A surface that mixes oily side chains with amides and charges sets an antibody two chemical tasks at once: it must cover the nonpolar groups, and it must find new partners for the polar groups it takes out of water. The site considered here, on a STAS/SEC14 domain-containing protein from Pontibacter, is such a surface. It spans two helical stretches, with neighbouring strands and loops, and the binder is an antibody Fv made of heavy and light variable domains. All structures and binding effects described here are inferred by computation, and none has been observed in an experiment.

Target sequence: MSENAPDYIRIHVNREKHLMHSIWLRDVSSEQLRAGVLQFLQIIQQEDIWYWIVDARLLRSPSVTDQRWILKEVSPVLIASNLRKLARIGNSDVFTYMAYENIVEKTHEQFTVKTAFAQFTTYEAALNWINLID

Starting antibody: VH: DVKLVESGGGLVKLGGSLKLSCAASGFEFEYNYMSWVRQTPEKRLELVATISPSGSLKYHPDTMKGRFTISRDNAKNTLYLQMSSLKSEDTALYYCARLGVPSSGKSTYWGQGTTLTVSS VL: DVVMTQTPLSLPVSLGDPASISCRSSQSVLYNGVITILHWYLQKPGQSPKLLIYKVSDRLSGVPDKFSGSGSGTDFTLKISRVEAEDQGVYFCSQGNFLKSTFGGGTKLEIK

Co-folded model of the target and the binder:
Amino acid sequence: MSENAPDYIRIHVNREKHLMHSIWLRDVSSEQLRAGVLQFLQIIQQEDIWYWIVDARLLRSPSVTDQRWILKEVSPVLIASNLRKLARIGNSDVFTYMAYENIVEKTHEQFTVKTAFAQFTTYEAALNWINLID
Amino acid sequence: DVKLVESGGGLVKLGGSLKLSCAASGFEFEYNYMSWVRQTPEKRLELVATISPSGSLKYHPDTMKGRFTISRDNAKNTLYLQMSSLKSEDTALYYCARLGVPSSGKSTYWGQGTTLTVSS
Amino acid sequence: DVVMTQTPLSLPVSLGDPASISCRSSQSVLYNGVITILHWYLQKPGQSPKLLIYKVSDRLSGVPDKFSGSGSGTDFTLKISRVEAEDQGVYFCSQGNFLKSTFGGGTKLEIK
């Protein structure tokens, strides 16, 4: 699998709906996590993406180092994009849920945030939330 | 208006060191990946380095690795390139650039460049 | 690393004639089956590079429609329908994400 098409992620874009659906296909190393996330950010930056559903049900809790990386590197890119809603689909692990809630809280402390964030355990719930008309 | 203004170029002996600077204005510098790109005397463009918004993620091509270090100061809206162990093939015009094309459709940003000449 | 090969390196063209520039990548630049980040730049004499075409075929605002980009996979083309004096300069293709980019060797277009 080439560097441009990693075998641990899958990405679907519906350009008419401005929707990106990204899927982690297995648990990954920190290096793979960061590489995959950079692929998502490239698409968000280069396409007119308003809604992002990321299916992270197969990922384990991020390390403290990975949480810091996400806050520092990912948040500014998302804030500068056209992204309106980001839905994360996770498993029921409370520690993982709280790690991402803490990242969002710290993002609000450090940046002016326009993107709405929410976490779900199913694709249906995430999609229903994305489809709510503002 | 967007401006990127490079400075610090000049004539340097083989094996010497030099630090380039780029002053940025007219856009949210701190939210952007920033790059140094050089243009050789043969007019070829080569990426020299890229740095993430926070400065914690840096990329240098293998040919630059260990000799060149990109850095940034977001409080001063300034990008830097520390160069050492300079070789004759490092002679080039060095551009400060933002190479990403945001979804808003804005262009890439390039400065006017600063010239490095490496002499024996 | 992805190597970008441009042809021709030198392109003398009569005023008003069409021009065509080829860019070939050493591997597919279609990222995740979703996006091809292939750009075209023009560097006019004495100026820095300026973006003309992004994502293979999308013209930047203010770029005349005489410039068109096409291609897929590893083979890409920039066409100029009628060359004018202000089109002279060096054309570059590029590929890459916002962290890594590689450039073609350039094509010098000039009126003969």

Numbering runs sequentially along each chain as shown and follows no antibody convention. Antibody residues are always marked heavy or light, and all others belong to the target.

In the starting model, heavy CDR-H2 faces the helix carrying K72, E73 and P76, with heavy S52, S54 and S56 hydrogen bonded to E73. Heavy CDR-H3 meets the end of another helix, around Q45 to D48. Along that helix, light F98 rests against L38, L41 and Q42, and light K55 forms a salt bridge with E47, while light CDR-L1 reaches toward N4, I11, V13 and R15. Each trial edits the best design so far, called the reference, and is compared with it.

Trial 1 makes the edit heavy S103F, and predicted binding is much weaker. The serine, in CDR-H3, lies against E47 and D48 and shares a main-chain hydrogen bond with Q45. Phenylalanine keeps that bond, but it leaves the acidic pair and settles against S81 and N82. Elsewhere, heavy S54 gains a backbone hydrogen bond to E73, while heavy L57 loses L38 and light K100 loses its salt bridge with E3. A large nonpolar ring probably fits this polar corner poorly and shifts the antibody. The starting design remains the reference.

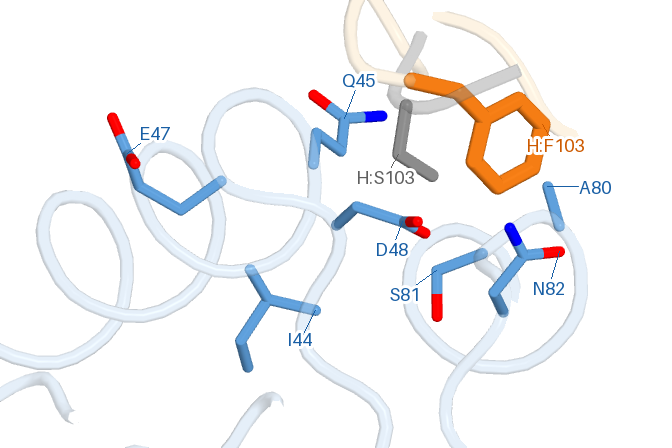
Heavy S103F near target Q45, E47, D48, S81 and N82, with the old side chain in gray, the new one in orange and target residues in blue. Each close-up shows one of several predicted models, with close polar atoms joined by dashes; the text counts only contacts that most of the models share.

Trial 2 combines heavy S103T with light V34L, and the modelled interface deteriorates sharply. In the reference, light V34 sits among I11, V13 and I43, with its backbone hydrogen bonded to R15. Both edits look mild, since each adds a single carbon, yet the variant cannot be placed reliably on the target. Crowding at either site is plausible, but there are no trustworthy new contacts to show which edit matters. Both are discarded.

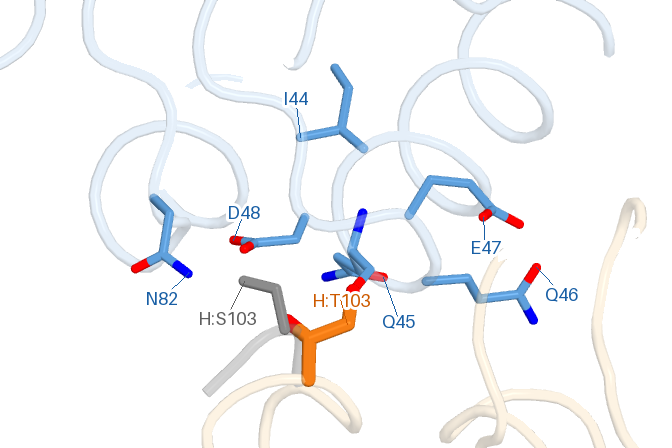
Heavy S103T with target residues I44 to D48 and N82.

With light N97L in trial 3, the antibody is predicted to bind worse. This CDR-L3 position lies against Q42 both before and after the edit, but its neighbours suffer: light V34 loses I43, light I37 loses Q42 and light F98 loses L41. Leucine resembles asparagine in shape but cannot hydrogen bond through its side chain, so it may be a poorer partner for a glutamine and unsettle the surrounding loops. The asparagine stays.

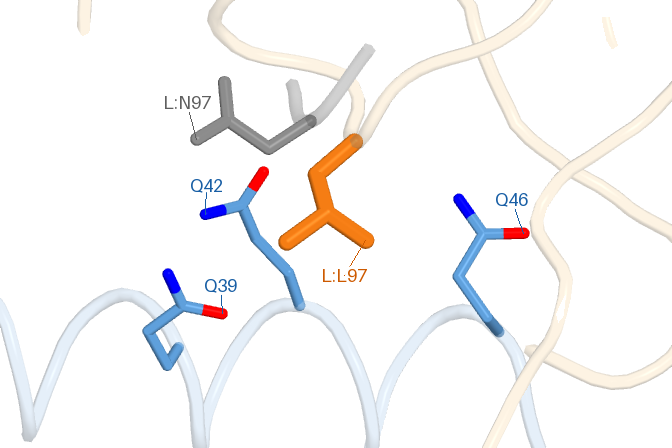
Light N97L beside target Q39, Q42 and Q46.

Trial 4 pairs heavy G100Q with light K55A and gives a large predicted loss. The glycine only grazes Q46, whereas the lysine, in CDR-L2, lies along Q46, hydrogen bonds to its backbone and pairs with the charge of E47. Alanine can make neither polar interaction, and glutamine adds bulk where there was no side chain. Either could be responsible, and no dependable bound arrangement emerges to separate them. The reference is unchanged.

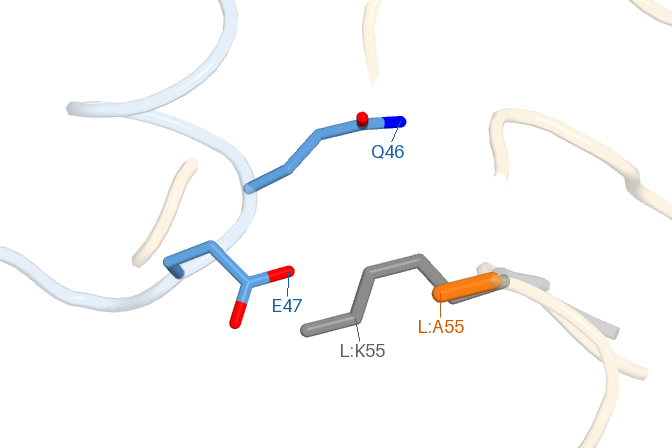
Light K55A with target Q46 and E47.

In trial 5, light G96K and light F98L together make the modelled interaction far weaker. Light G96 originally just brushes Q42, and the ring of light F98 covers L38, L41 and Q42. The variant's position on the target is too uncertain to interpret. Chemically, leucine offers less surface to that patch and lysine brings a long charged chain into what may be a tight space, but these remain guesses. Neither edit is kept.

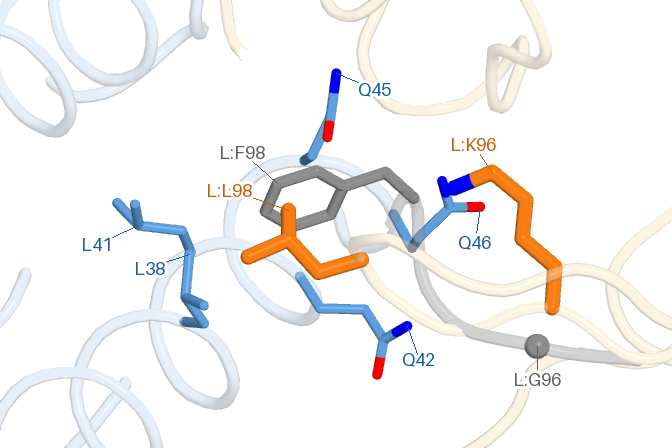
Light F98L and light G96K near target L38, L41 and Q42, with the variant laid onto the earlier design's pose.

Heavy S52E is the only edit in trial 6, and predicted binding is again much weaker. The serine hydroxyl hydrogen bonds to E73. Glutamate replaces that small donor with a longer, negatively charged group next to another carboxylate. The model finds no convincing way to seat this variant, so repulsion and crowding are inferences from the old contact. Serine is retained.

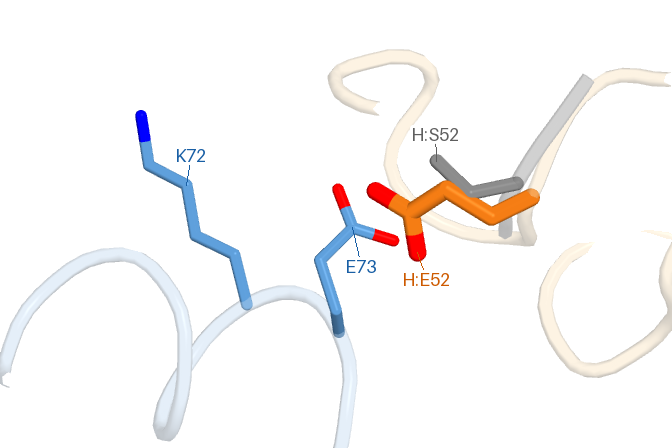
Heavy S52E near target K72 and E73, with the variant laid onto the earlier design's pose.

Trial 7 introduces heavy L57V and heavy P102R, and the modelled interface improves. At heavy position 57, the contact moves from L38 to E73 as the side chain shortens. At heavy position 102, a proline that hardly reaches Q45 gives way to an arginine that hydrogen bonds to the backbone of A80. Heavy S52 now also packs against E73, heavy S54 adds a backbone bond to it, and heavy V101 packs against Q46. The bond from heavy S56 to E73 and the salt bridge from light K100 to E3 disappear. Both heavy loops may be seated better, though this trial cannot divide the credit. The double variant becomes the reference.

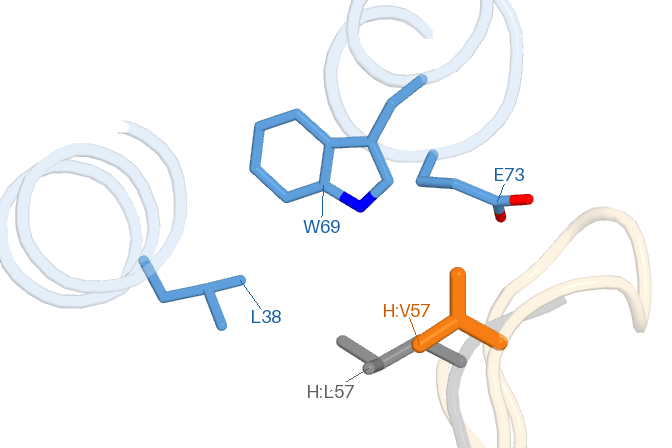
Heavy L57V with target L38, W69 and E73.

Trial 8 makes the edit heavy E30S, which brings a predicted gain. This CDR-H1 residue is at the rim of the interface and has only a glancing contact with P76 as either glutamate or serine, so the contacts do not explain the result. Removing a negative charge may help near a site that carries several acids, or the loop may simply prefer serine. The edit joins the reference.

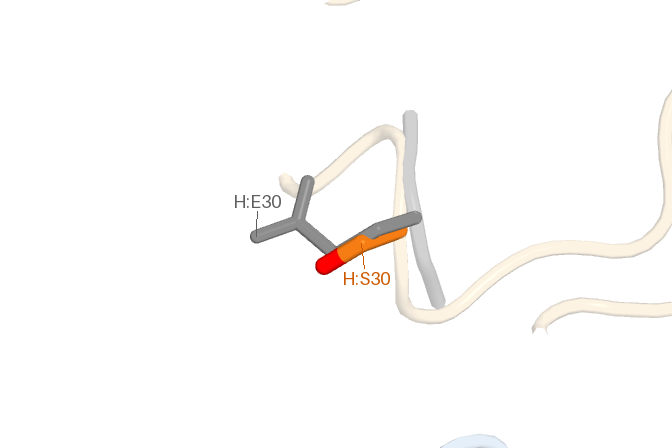
Heavy E30S, with no target residue close enough to be drawn.

For heavy S54G in trial 9, predicted binding is essentially unchanged. Glycine gives up the serine's packing against K72 and its side-chain hydrogen bond to E73, but keeps the backbone bond. Heavy G55 and S56 form new hydrogen bonds to E73, while heavy S52 and V57 stop packing against it and heavy Y33 loses V77. The loop seems able to satisfy this carboxylate in more than one way, with gains and losses roughly cancelling. The reference keeps its serine.

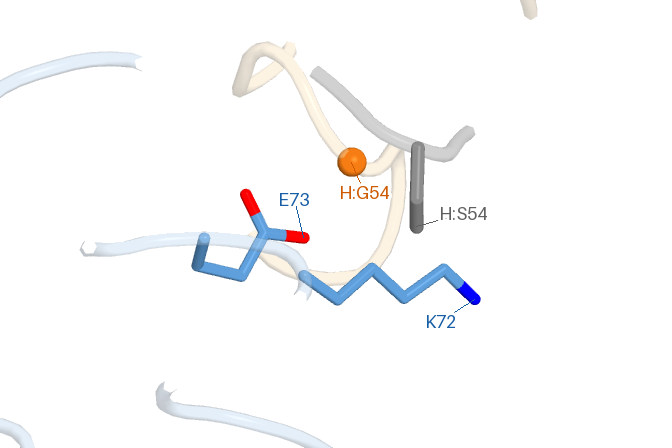
Heavy S54G beside target K72 and E73.

Trial 10 is the reversion heavy R102P, and the modelled interaction gets weaker. The hydrogen bond to the backbone of A80 goes, leaving proline's marginal contact with Q45. Because heavy V57 stays in place, this isolates a contribution from the arginine, although it says nothing about whether the valine helps. Arginine's reach and hydrogen bond donors, or freedom from proline's rigid ring, could account for the difference. Heavy R102 is kept.

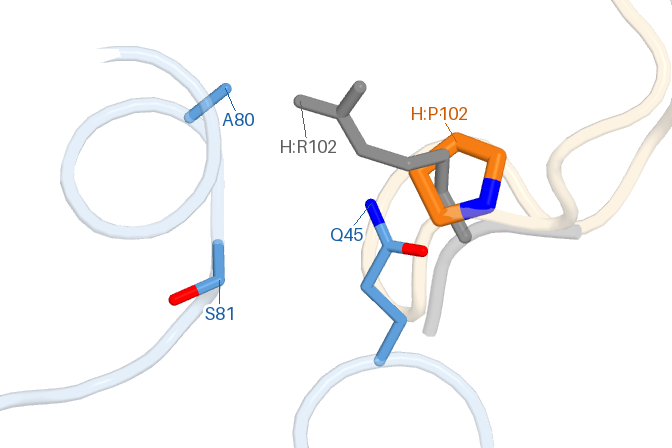
Heavy R102P near target Q45, A80 and S81.

Trial 11 changes two neighbours in CDR-L1, light L30I and light Y31F, and the variant is predicted to bind better. Light L30 skims N4 and light Y31 packs against it, whereas their replacements make only faint contact, the isoleucine with S2 and the phenylalanine with S2 and Q39. Further along the loop, light I35 gains packing against I43 and light T36 gains a backbone hydrogen bond to Q46. On the other side of the balance, light N32 loses its main-chain bond with N4, light I37 loses Q42, heavy R102 loses its bond to A80, and light K55 comes close to the like charge of R15. The benefit may be indirect, with the loop settling toward the helix, and cannot be assigned to either edit alone. Both enter the reference.

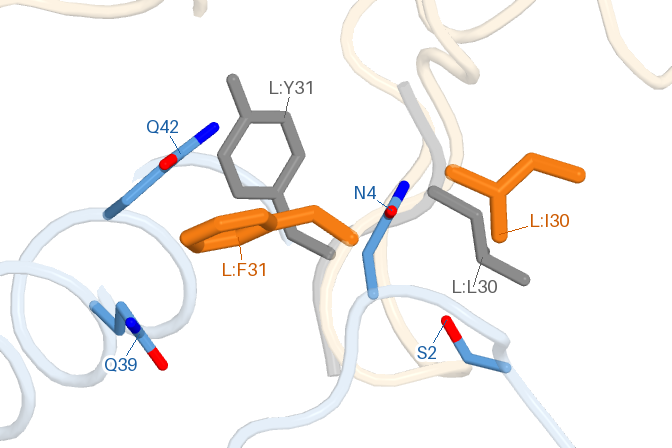
Light Y31F and light L30I with target S2, N4, Q39 and Q42.

Light V34I, in trial 12, leaves the modelled interaction about as strong as before. Isoleucine keeps the backbone hydrogen bond to R15 but loses the valine's packing against V13 and I43, and heavy R102 recovers its bond to A80. These changes may offset each other. A larger hydrophobic side chain does not automatically pack more closely, and the valine stays.

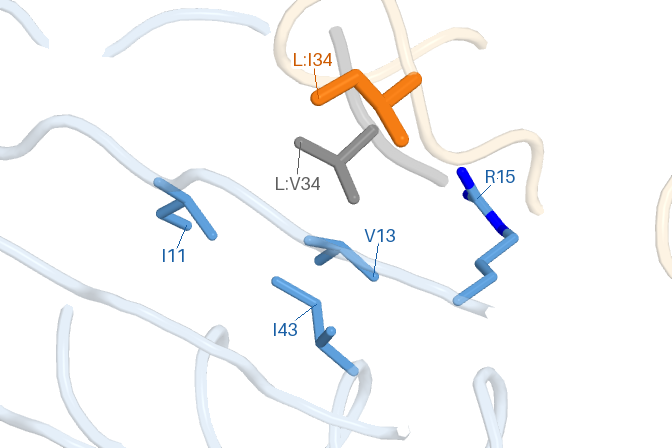
Light V34I among target I11, V13, R15 and I43.

Trial 13 combines heavy S103A with light N97L, and the result is a large predicted loss. In the current reference, heavy S103 hydrogen bonds to the backbone of Q46 and D48, and light N97 hydrogen bonds to Q42. Neither new side chain can do this. Alanine instead touches D48 and makes a main-chain bond with Q45, while leucine merely packs against Q42. Light T36 also loses its bond to Q46, and new CDR-L1 contacts with N4, I43 and E47 do not compensate. Light N97L is unfavorable alone in trial 3, and losing the serine hydroxyl may add to the cost, though the backgrounds differ. Neither edit is carried forward.

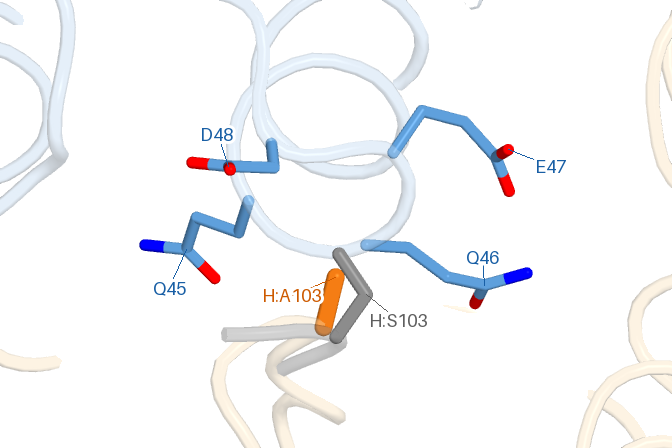
Heavy S103A with target Q45, Q46, E47 and D48.

In trial 14, heavy S103A comes with light F98I, and the modelled interface deteriorates markedly. Alanine again trades the serine's side-chain bonds for a main-chain bond with Q45, here resting against E47 and D48. Isoleucine keeps L38 and gains a backbone bond to Q42, but lacks the ring's packing against L41 and Q42. Light L99 picks up L38, while light T36 and K55 lose contacts with Q46 and light N97 stops packing against Q42. The hold on this helix appears to loosen at two places, with each edit's share unknown. The reference stands.

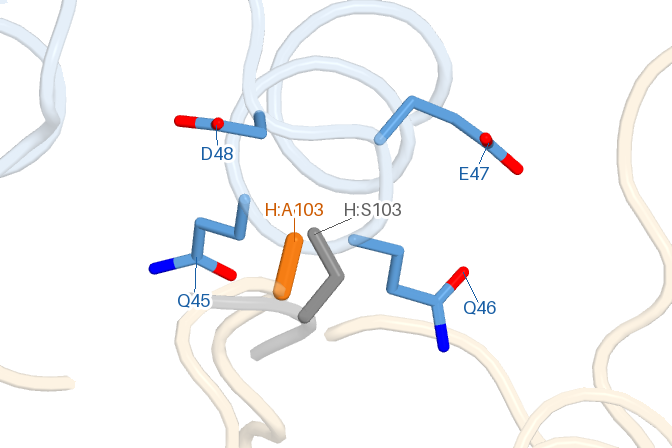
Heavy S103A beside target residues Q45 to D48.

Trial 15 makes the edits heavy S52R and heavy S54R, and the antibody is predicted to bind far worse. Both serines hydrogen bond to E73, and heavy S54 also lies against K72. Arginine might seem a natural partner for glutamate, but no credible complex results. The long side chains may not fit where the loop approaches so closely, and K72 may repel them. Together with trial 6, this suggests that size matters here as well as charge. Both serines stay.

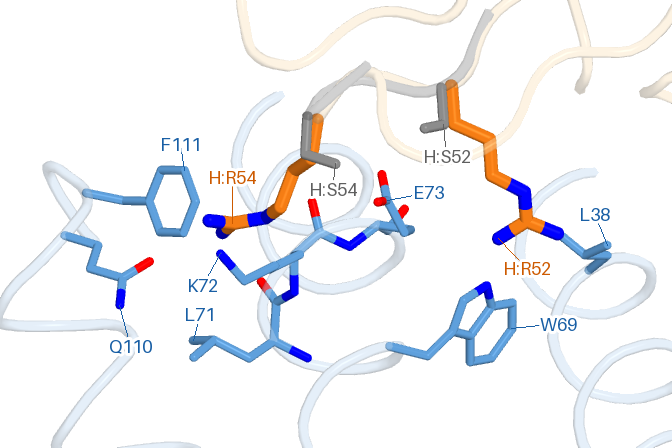
Heavy S52R and heavy S54R near target W69, K72 and E73, with the variant laid onto the earlier design's pose.

The best design overall is the reference established in trial 11, carrying heavy E30S, L57V and P102R with light L30I and Y31F. Its predicted binding is much stronger than that of the starting antibody, and its interface is modelled with confidence.

Final antibody: VH: DVKLVESGGGLVKLGGSLKLSCAASGFEFSYNYMSWVRQTPEKRLELVATISPSGSVKYHPDTMKGRFTISRDNAKNTLYLQMSSLKSEDTALYYCARLGVRSSGKSTYWGQGTTLTVSS VL: DVVMTQTPLSLPVSLGDPASISCRSSQSVIFNGVITILHWYLQKPGQSPKLLIYKVSDRLSGVPDKFSGSGSGTDFTLKISRVEAEDQGVYFCSQGNFLKSTFGGGTKLEIK

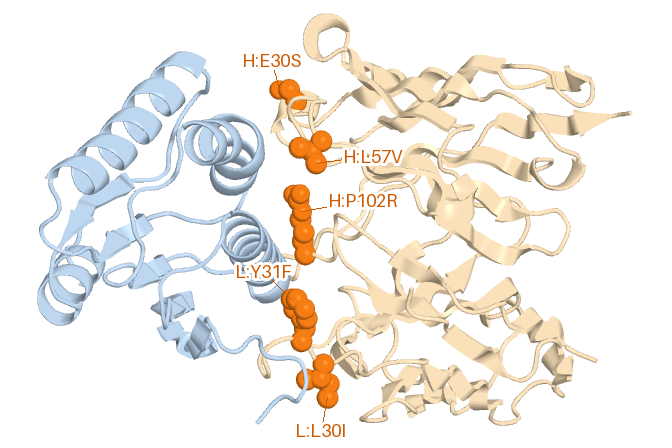
The whole final complex, with the target in pale blue, the binder in pale orange and the side chains that differ from the start as orange spheres.

Against this target, the predictions favor small hydrogen bonding side chains where the loops come closest. Heavy S52 suits E73, while heavy position 54 accepts serine or glycine. Heavy S103 suits the exposed backbone at Q46 and D48, and an amide at light N97 suits Q42. Arginine is preferred to proline at heavy position 102, although its bond to A80 comes and goes and is absent from the final model. Serine is preferred to glutamate at heavy position 30.

The models also support keeping the ring of light F98 over L38 and L41, the positive charge of light K55 beside E47, and valine or isoleucine at light position 34. The evidence for light F98 and K55 comes only from paired edits, and heavy Y31, which covers P76, I79, A80 and F111 in the final model, is untested. The predictions argue against long charged side chains at heavy position 52, a bulky ring at heavy position 103, and leucine in place of the amide facing Q42. They favor preserving these close polar contacts and seeking gains at nearby loop positions that touch the target only lightly.